Researcher: How does a nanobody hold a site that mixes oily helical surface, charged side chains and a small polar loop? Burying the first is favourable, but the others need partners to replace the water they lose. The target is phosphoribosyl-ATP pyrophosphatase from Alkalilimnicola ehrlichii.

Target sequence: MSEQRDILKALAEVLEERRQADPATSYVAKLHHKGLDAILKKVGEEATEAVVAAKGGDRSQVIYETADLWFHSLIMLSACDAGPDDVLAELERRFGLSGIDEKAARNGQ

Starting nanobody: QVQLVESGGGLVQAGGSLRLSCAASGSFFRFFDGGWYRQAPGKQRELVAAILFHDDTNYADSVKGRFTLSRDNAKNTVYLQMNSLKPEDTAVYYCNVGGISDYWGQGTQVTVSS

Predicted structure:
Amino acid sequence: MSEQRDILKALAEVLEERRQADPATSYVAKLHHKGLDAILKKVGEEATEAVVAAKGGDRSQVIYETADLWFHSLIMLSACDAGPDDVLAELERRFGLSGIDEKAARNGQ
Amino acid sequence: QVQLVESGGGLVQAGGSLRLSCAASGSFFRFFDGGWYRQAPGKQRELVAAILFHDDTNYADSVKGRFTLSRDNAKNTVYLQMNSLKPEDTAVYYCNVGGISDYWGQGTQVTVSS
């Protein structure tokens, strides 16, 4: 099934579950325990590291640091009671891809 | 499917050293947490040491300064270097990866003789 390959959704579900884990043994729980400012600081730090990696021209490092940025962005979204589907819906709206999928209803004429 | 393989346990004299390894198979990310727990006969399993995403380590007070966690993300492996071993460190050592329930190794026996 295509949902088995949706890594953003799977990761967000794991991150949400880990909010309730022990901060001594879970990084995600530790960030939530420290609070929103700690999460936001990590997002800013990872964004800076992604910029530095891009200036350096090392493709694998760019991917690595961008993955770290996305990871912490998902933690930030979780702290704001949002998820990756909310961001994807906004991107679809901007591209005009959020139109109603009514093919089944219309094809039933 | 995640499989964890612990290794490196055994019998050692007090004051000696051992290095435990926990190799993970399957899809693993640099984002996962790793840790070691131990359980002596008749006692509850206790946290020995945890290494969290990026940089943070937490050690039980009884092992701080003697045990060191590290990891090799290229090999999906977490290591526990145990120095200055004492008979009280005798236990079955279990690794845990990811912090999500059910990702535990089968355990490796460490026996420290005096």
């Amino acid at each position: 099934m295509s949902e088995q390959r949706d890594i953003l959704k799977a990761l967000a579900e794991v991150l949400e579950e880990r909010r309730q884990a022990d901060p001594a043994t879970s990084y995600v729980a530790k960030l939530h325990h420290k609070g929103l400012d700690a999460i936001l600081k990590k997002v800013g730090e990872e964004a800076t590291e992604a910029v530095v990696a891009a200036k350096g021209g090392d493709r694998s490092q760019v991917i690595y640091e961008t993955a770290d940025l996305w990871f912490h962005s998902l933690i930030m979204l979780s702290a704001c009671d949002a998820g990756p589907d909310d961001v994807l819906a906004e991107l679809e709206r901007r591209f005009g891809l959020s139109g109603i999928d009514e093919k089944a209803a219309r094809n039933g004429q | 499917q995640v499989q964890l393989v612990e290794s490196g346990g055994g019998l050692v004299q007090a004051g000696g050293s051992l290095r435990l390894s926990c190799a993970a198979s399957g899809s693993f990310f640099r984002f996962f947490d790793g840790g070691w727990y131990r359980q002596a006969p008749g006692k509850q399993r206790e946290l020995v040491a945890a290494i969290l995403f990026h940089d943070d380590t937490n050690y039980a007070d009884s092992v701080k300064g003697r045990f060191t966690l590290s990891r090799d993300n290229a090999k999906n492996t977490v290591y526990l270097q145990m120095n200055s071993l004492k008979p009280e460190d005798t236990a079955v050592y279990y690794c845990n990866v990811g912090g999500i329930s059910d990702y535990w190794g089968q355990g490796t026996q460490v026996t420290v003789s005096s």

Modeller: Every structure and binding outcome here is computed, and none is measured. Numbering is sequential along each chain, without an antibody scheme. Each variant is built on and compared with the reference, the best design so far. Edits are always in the binder.

Researcher: Can I order F53R, in CDR2, without worrying about losing binding?

Modeller: Yes, predicted binding holds steady, though the reference stays. F53 rests against the target's Y27, F71 and H72. Arginine trades that ring for a flexible, charged chain, but the variant has no reliable pose to show what it does.

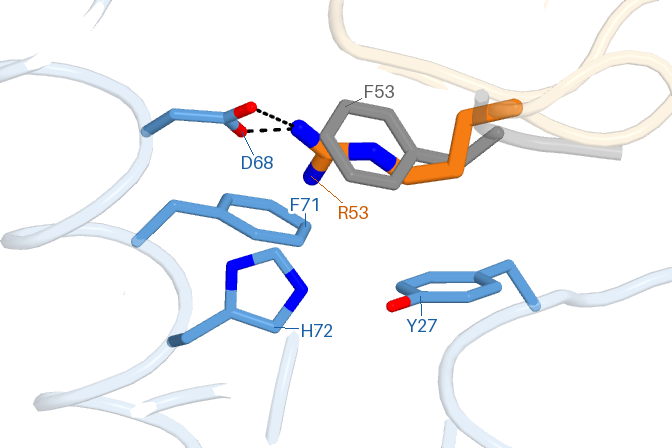
F53R near target Y27, D68, F71 and H72, with the old side chain gray, the new one orange and target residues blue. Only one of the repeated predictions is pictured each time, with dashes for its possible hydrogen bonds; only those that persist from model to model count as bonds in the text.

Researcher: Should R30K+F31Y+F32Y, in CDR1, go into the affinity-maturation round?

Modeller: It is optional; predicted binding is about the same, so we keep the reference. R30 hydrogen-bonds to and lies against target Y64, F31 touches target A67 and F71, and F32 grazes target R18. The edits preserve charge and aromatic rings, which may explain the tolerance, but the new pose is uncertain.

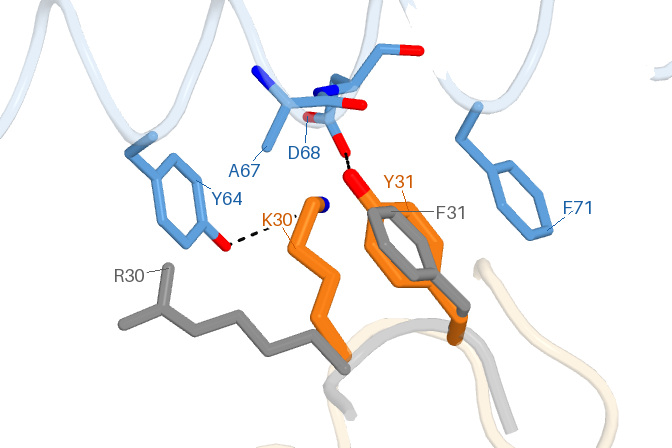
R30K and F31Y near target Y64, A67, D68 and F71.

Researcher: Would G99A+I100L+S101R, in CDR3, be preferred over the reference?

Modeller: Yes, it is predicted to bind better and becomes the reference. Positions 99 and 101 start without stable contacts; now A99's backbone hydrogen-bonds to target R18, and R101 brushes it. I100 lies against target V14 and R18, whereas L100 reaches target L11. Binder H54 also settles against target Y27. Alanine may steady the loop while leucine finds nonpolar surface, but this variant cannot divide the credit.

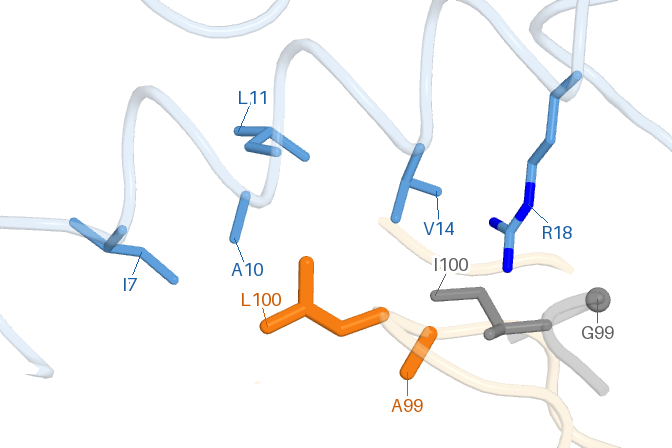
I100L and G99A near target I7, A10, L11, V14 and R18, with the old binder laid onto the new pose.

Researcher: Would the reversal R101S be considered affinity-maturing?

Modeller: No, it erodes predicted affinity and leaves the pose uncertain. This isolates R101 as useful in the present loop. Its faint contact with target R18 does not explain why.

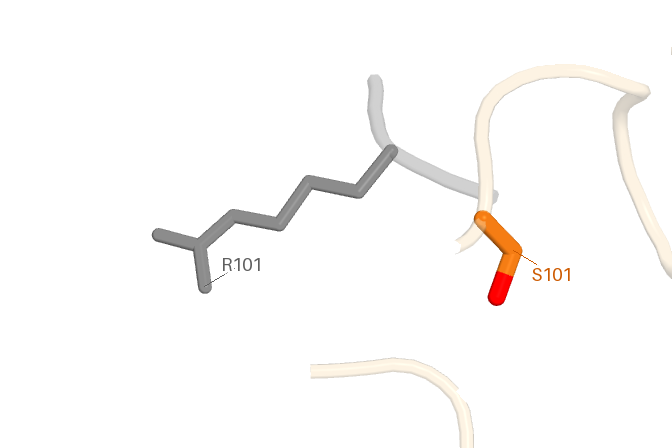
R101S laid onto the earlier design's pose, with no target residue close enough to draw.

Researcher: Can I order A99P+D102S and expect to keep binding?

Modeller: No, predicted binding drops, with no dependable pose. In the reference's CDR3, A99's backbone bonds to target R18 and D102 forms a salt bridge with it. Proline restricts the backbone and serine removes the negative charge, so either could disturb the hold on that arginine.

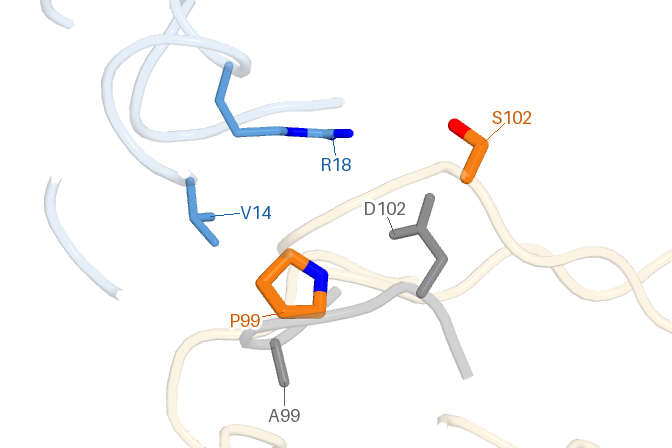
A99P and D102S near target V14 and R18.

Researcher: Does N58W+A99Y belong in the maturation round?

Modeller: No, it is predicted to undermine binding severely. N58, in CDR2, touches target A24 and hydrogen-bonds to its backbone, while A99 bonds to target R18. Large rings may crowd these close polar contacts, though without a trustworthy pose I cannot blame either edit.

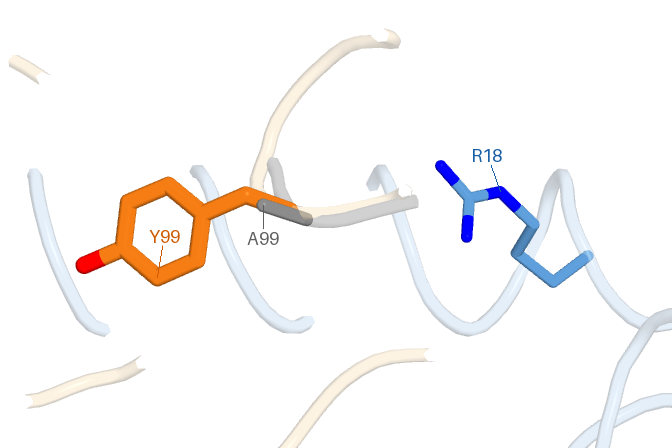
A99Y near target R18.

Researcher: Would G98Q, in CDR3, engage the target better than the reference?

Modeller: Yes, it is expected to bind better and is carried forward. Q98 keeps glycine's backbone hydrogen bond to target R18, and binder L100 adds contact with target V14. Glutamine shows no new contact of its own, so the benefit may come from a less flexible loop.

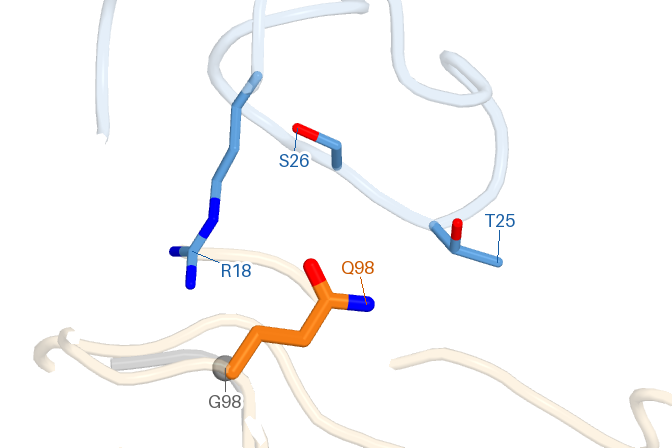
G98Q near target R18, T25 and S26.

Researcher: Would L52K+L100A count as affinity-maturing?

Modeller: No, predicted affinity falls steeply, and no clear pose emerges. L52, in CDR2, covers target T25, S26 and Y27; L100 covers target A10, L11 and V14. Lysine puts a charge into one packed patch and alanine withdraws bulk from the other. Either could be costly.

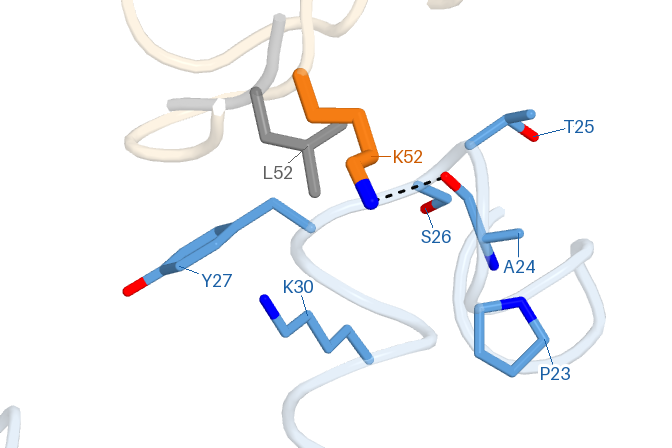
L52K near target P23, A24, T25, S26, Y27 and K30.

Researcher: Can I order D33Q, in CDR1, without risking binding?

Modeller: No, binding is predicted to drop sharply. D33 nestles against target S26 and Y27 and hydrogen-bonds to Y27's backbone. A short carboxylate is well suited to accepting a bond from a backbone NH. Glutamine is longer and neutral, which probably spoils the fit, although its pose is unresolved.

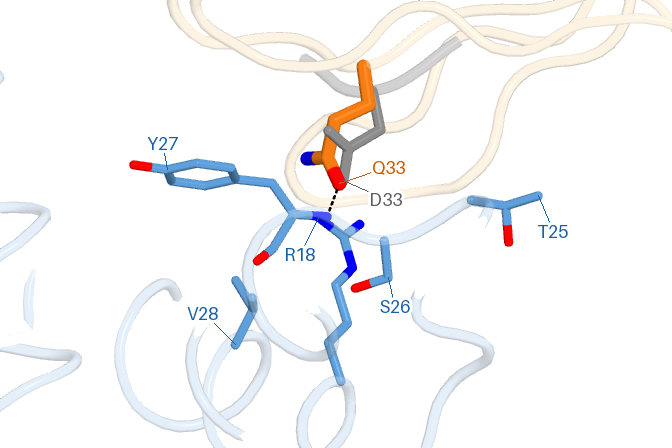
D33Q near target R18, T25, S26, Y27 and V28.

Researcher: Should F53R, made on the current reference, go into the maturation round?

Modeller: Yes, it boosts predicted binding and gives us a new reference. R53 keeps phenylalanine's contact with target Y27 and F71, gives up H72, and forms a salt bridge with target D68. Arginine can lie along rings while its tip reaches an acid. Binder Q98 also gains a hydrogen bond to target T25's backbone, while L100 leaves target V14. The same edit was neutral earlier, so its value appears to depend on the CDR3 changes made since.

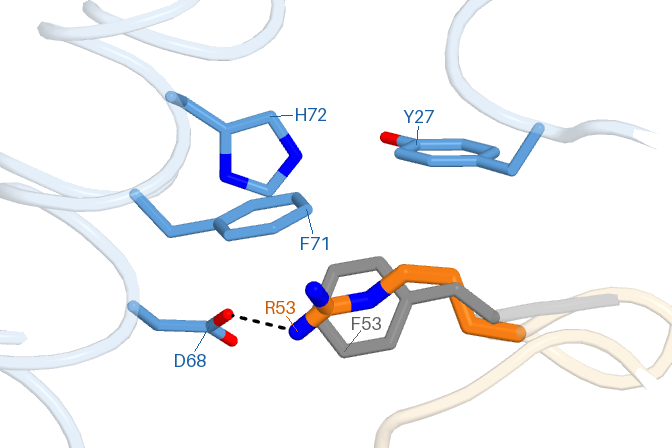
F53R near target Y27, D68, F71 and H72.

Researcher: Would A99V+L100V be preferred over the reference?

Modeller: No, the reference is predicted to bind far better. V99 keeps the backbone bond to target R18 and V100 adds one, but leucine's packing against target I7 and L11 disappears. Binder Q98 loses its bonds to target R18 and T25, and R30 its bond to target Y64. Adjacent valines, branched close to the backbone, may reshape the loop and shift the whole binder.

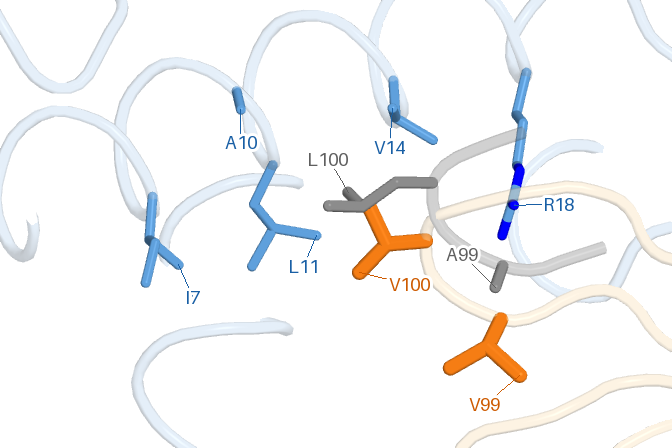
L100V and A99V near target I7, A10, L11, V14 and R18.

Researcher: Would L52A mature affinity?

Modeller: No, it greatly erodes predicted affinity. Leucine spans target T25, S26 and Y27, whereas alanine only skims Y27. Binder Q98's bond to T25 goes too. This single edit shows that position 52 matters in itself, probably by filling the space against the target loop.

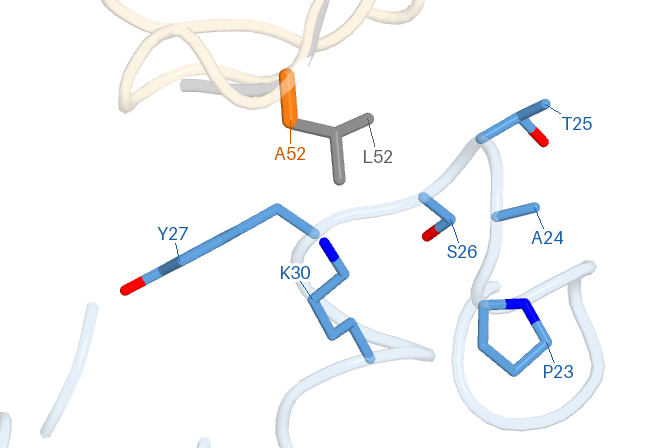
L52A near target P23, A24, T25, S26, Y27 and K30.

Researcher: Can I order R30Y+L100P without losing binding?

Modeller: No, binding is expected to drop. Y30 makes no lasting contact, giving up arginine's hydrogen bond and packing with target Y64. P100 keeps target L11, exchanges I7 for V14, and bonds through its backbone to target R18. Binder Q98 and A99 lose their backbone bonds to R18, though Q98 now touches it and bonds through its side chain. Either the lost Y64 contact or the rearranged CDR3 could be responsible.

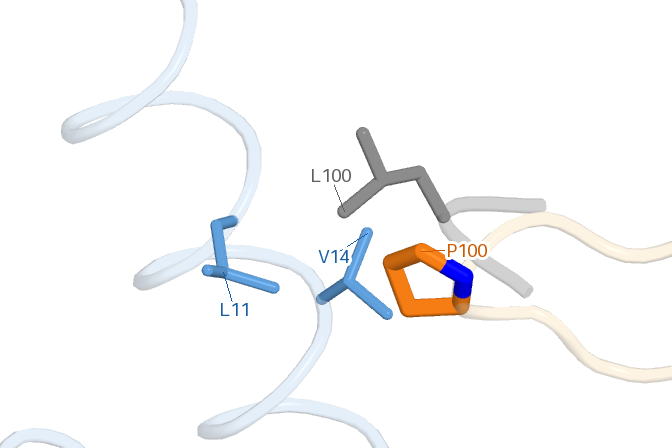
L100P near target L11 and V14, with the old binder laid onto the new pose.

Researcher: Should G34S+D56E join the maturation round?

Modeller: Yes, predicted binding improves, and this becomes the reference. In CDR2, E56 keeps aspartate's salt bridge with target K30 and also lies against that lysine, plausibly thanks to its extra methylene. Binder L100 regains target V14. Position 34, at the end of CDR1, has no stable target contact either way, but serine could help indirectly, so the credit stays with the pair.

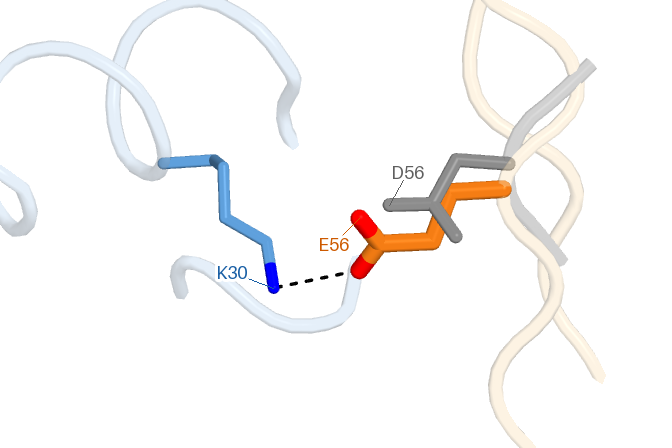
D56E near target K30.

Researcher: Would D33R+A99F be favoured over the reference?

Modeller: No, the reference is much better in predicted binding, and the variant has no settled pose. Arginine reverses D33's charge and cannot accept a hydrogen bond from target Y27's backbone through its side chain. Phenylalanine adds bulk where A99 approaches target R18. Their effects cannot be separated.

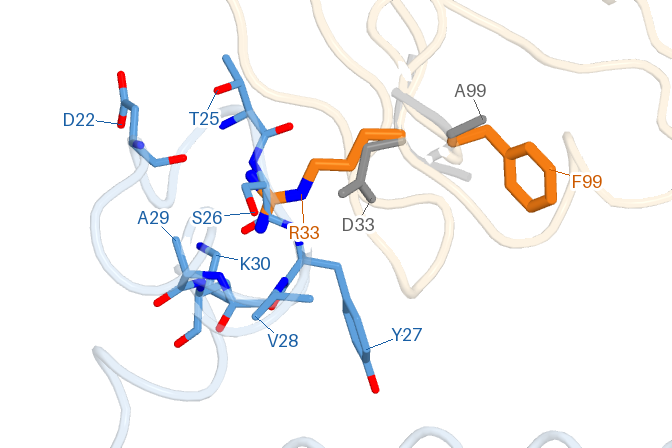
D33R and A99F laid onto the earlier design's pose, near target D22 and T25 through K30.

Researcher: Would D33Q be affinity-maturing on this reference?

Modeller: No, predicted affinity again falls a long way, with the pose uncertain. D33 still sits against target S26 and Y27 and bonds to Y27's backbone. The same loss in different backgrounds suggests that aspartate's length, charge or both are needed.

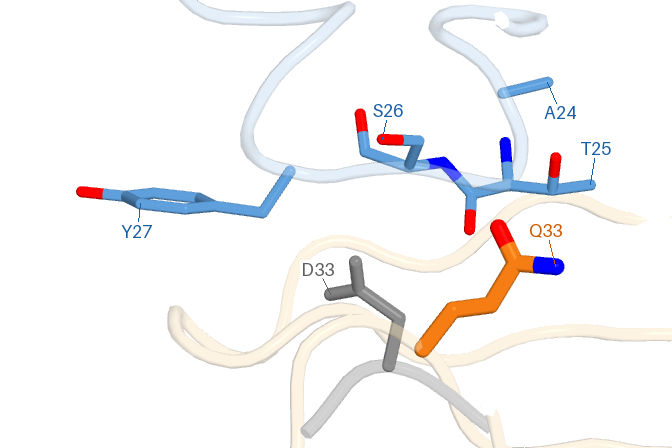
D33Q laid onto the earlier design's pose, near target A24, T25, S26 and Y27.

Researcher: Can I order F32L+T57I without worrying about binding?

Modeller: Yes, binding is predicted to improve, and the pair is kept. Neither position 32 in CDR1 nor 57 in CDR2 touches the target consistently, before or after, and binder L100 loses target V14. The contacts do not explain this gain.

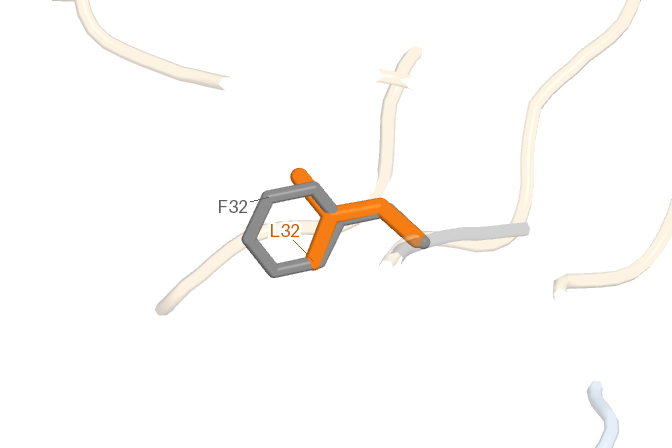
F32L, with no target residue close enough to draw.

Researcher: Which design is best overall?

Modeller: The one carrying F32L+G34S+F53R+D56E+T57I+G98Q+G99A+I100L+S101R. It is predicted to bind far better than the start, with a confidently modelled interface.

Final nanobody: QVQLVESGGGLVQAGGSLRLSCAASGSFFRFLDSGWYRQAPGKQRELVAAILRHDEINYADSVKGRFTLSRDNAKNTVYLQMNSLKPEDTAVYYCNVQALRDYWGQGTQVTVSS

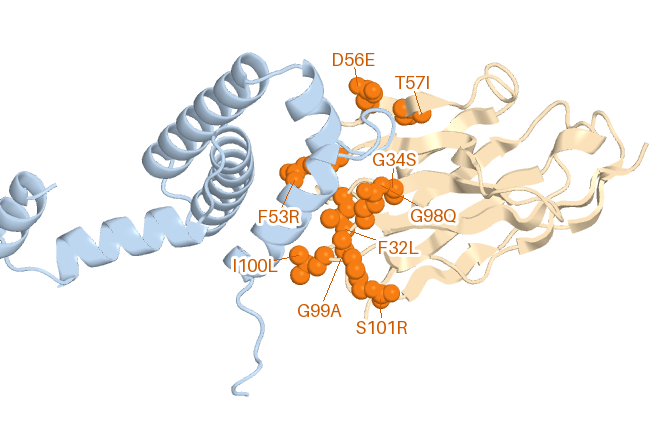
The final complex, with the target pale blue, the binder pale orange and side chains that differ from the start as orange spheres.

Researcher: What does this target want from a binder?

Modeller: The predictions favour a close fit around the target's A24 to Y27 stretch. The clearest requirements are a short acid, binder D33, at Y27's backbone and a substantial hydrophobic side chain, L52, against the loop. Framework L47 and CDR2 A50 touch target T25, N58 bonds to target A24, and H54 rests on target Y27.

Around that centre, they favour complementary charges: binder R53 for target D68, with the revised CDR3 in place, E56 for target K30, and D102 for target R18. Binder R30 and F31 meet target Y64.

In CDR3, they favour Q98 and a small A99 presenting their backbones to target R18, L100 reaching the nonpolar I7, A10 and L11, and R101 despite its scant contact.

Avoid glutamine at 33, alanine at 52 and serine at 101, each of which lowers predicted binding alone. Bulky residues at 99, shorter ones at 100 and proline at either also look unpromising, though that evidence comes only from combined edits.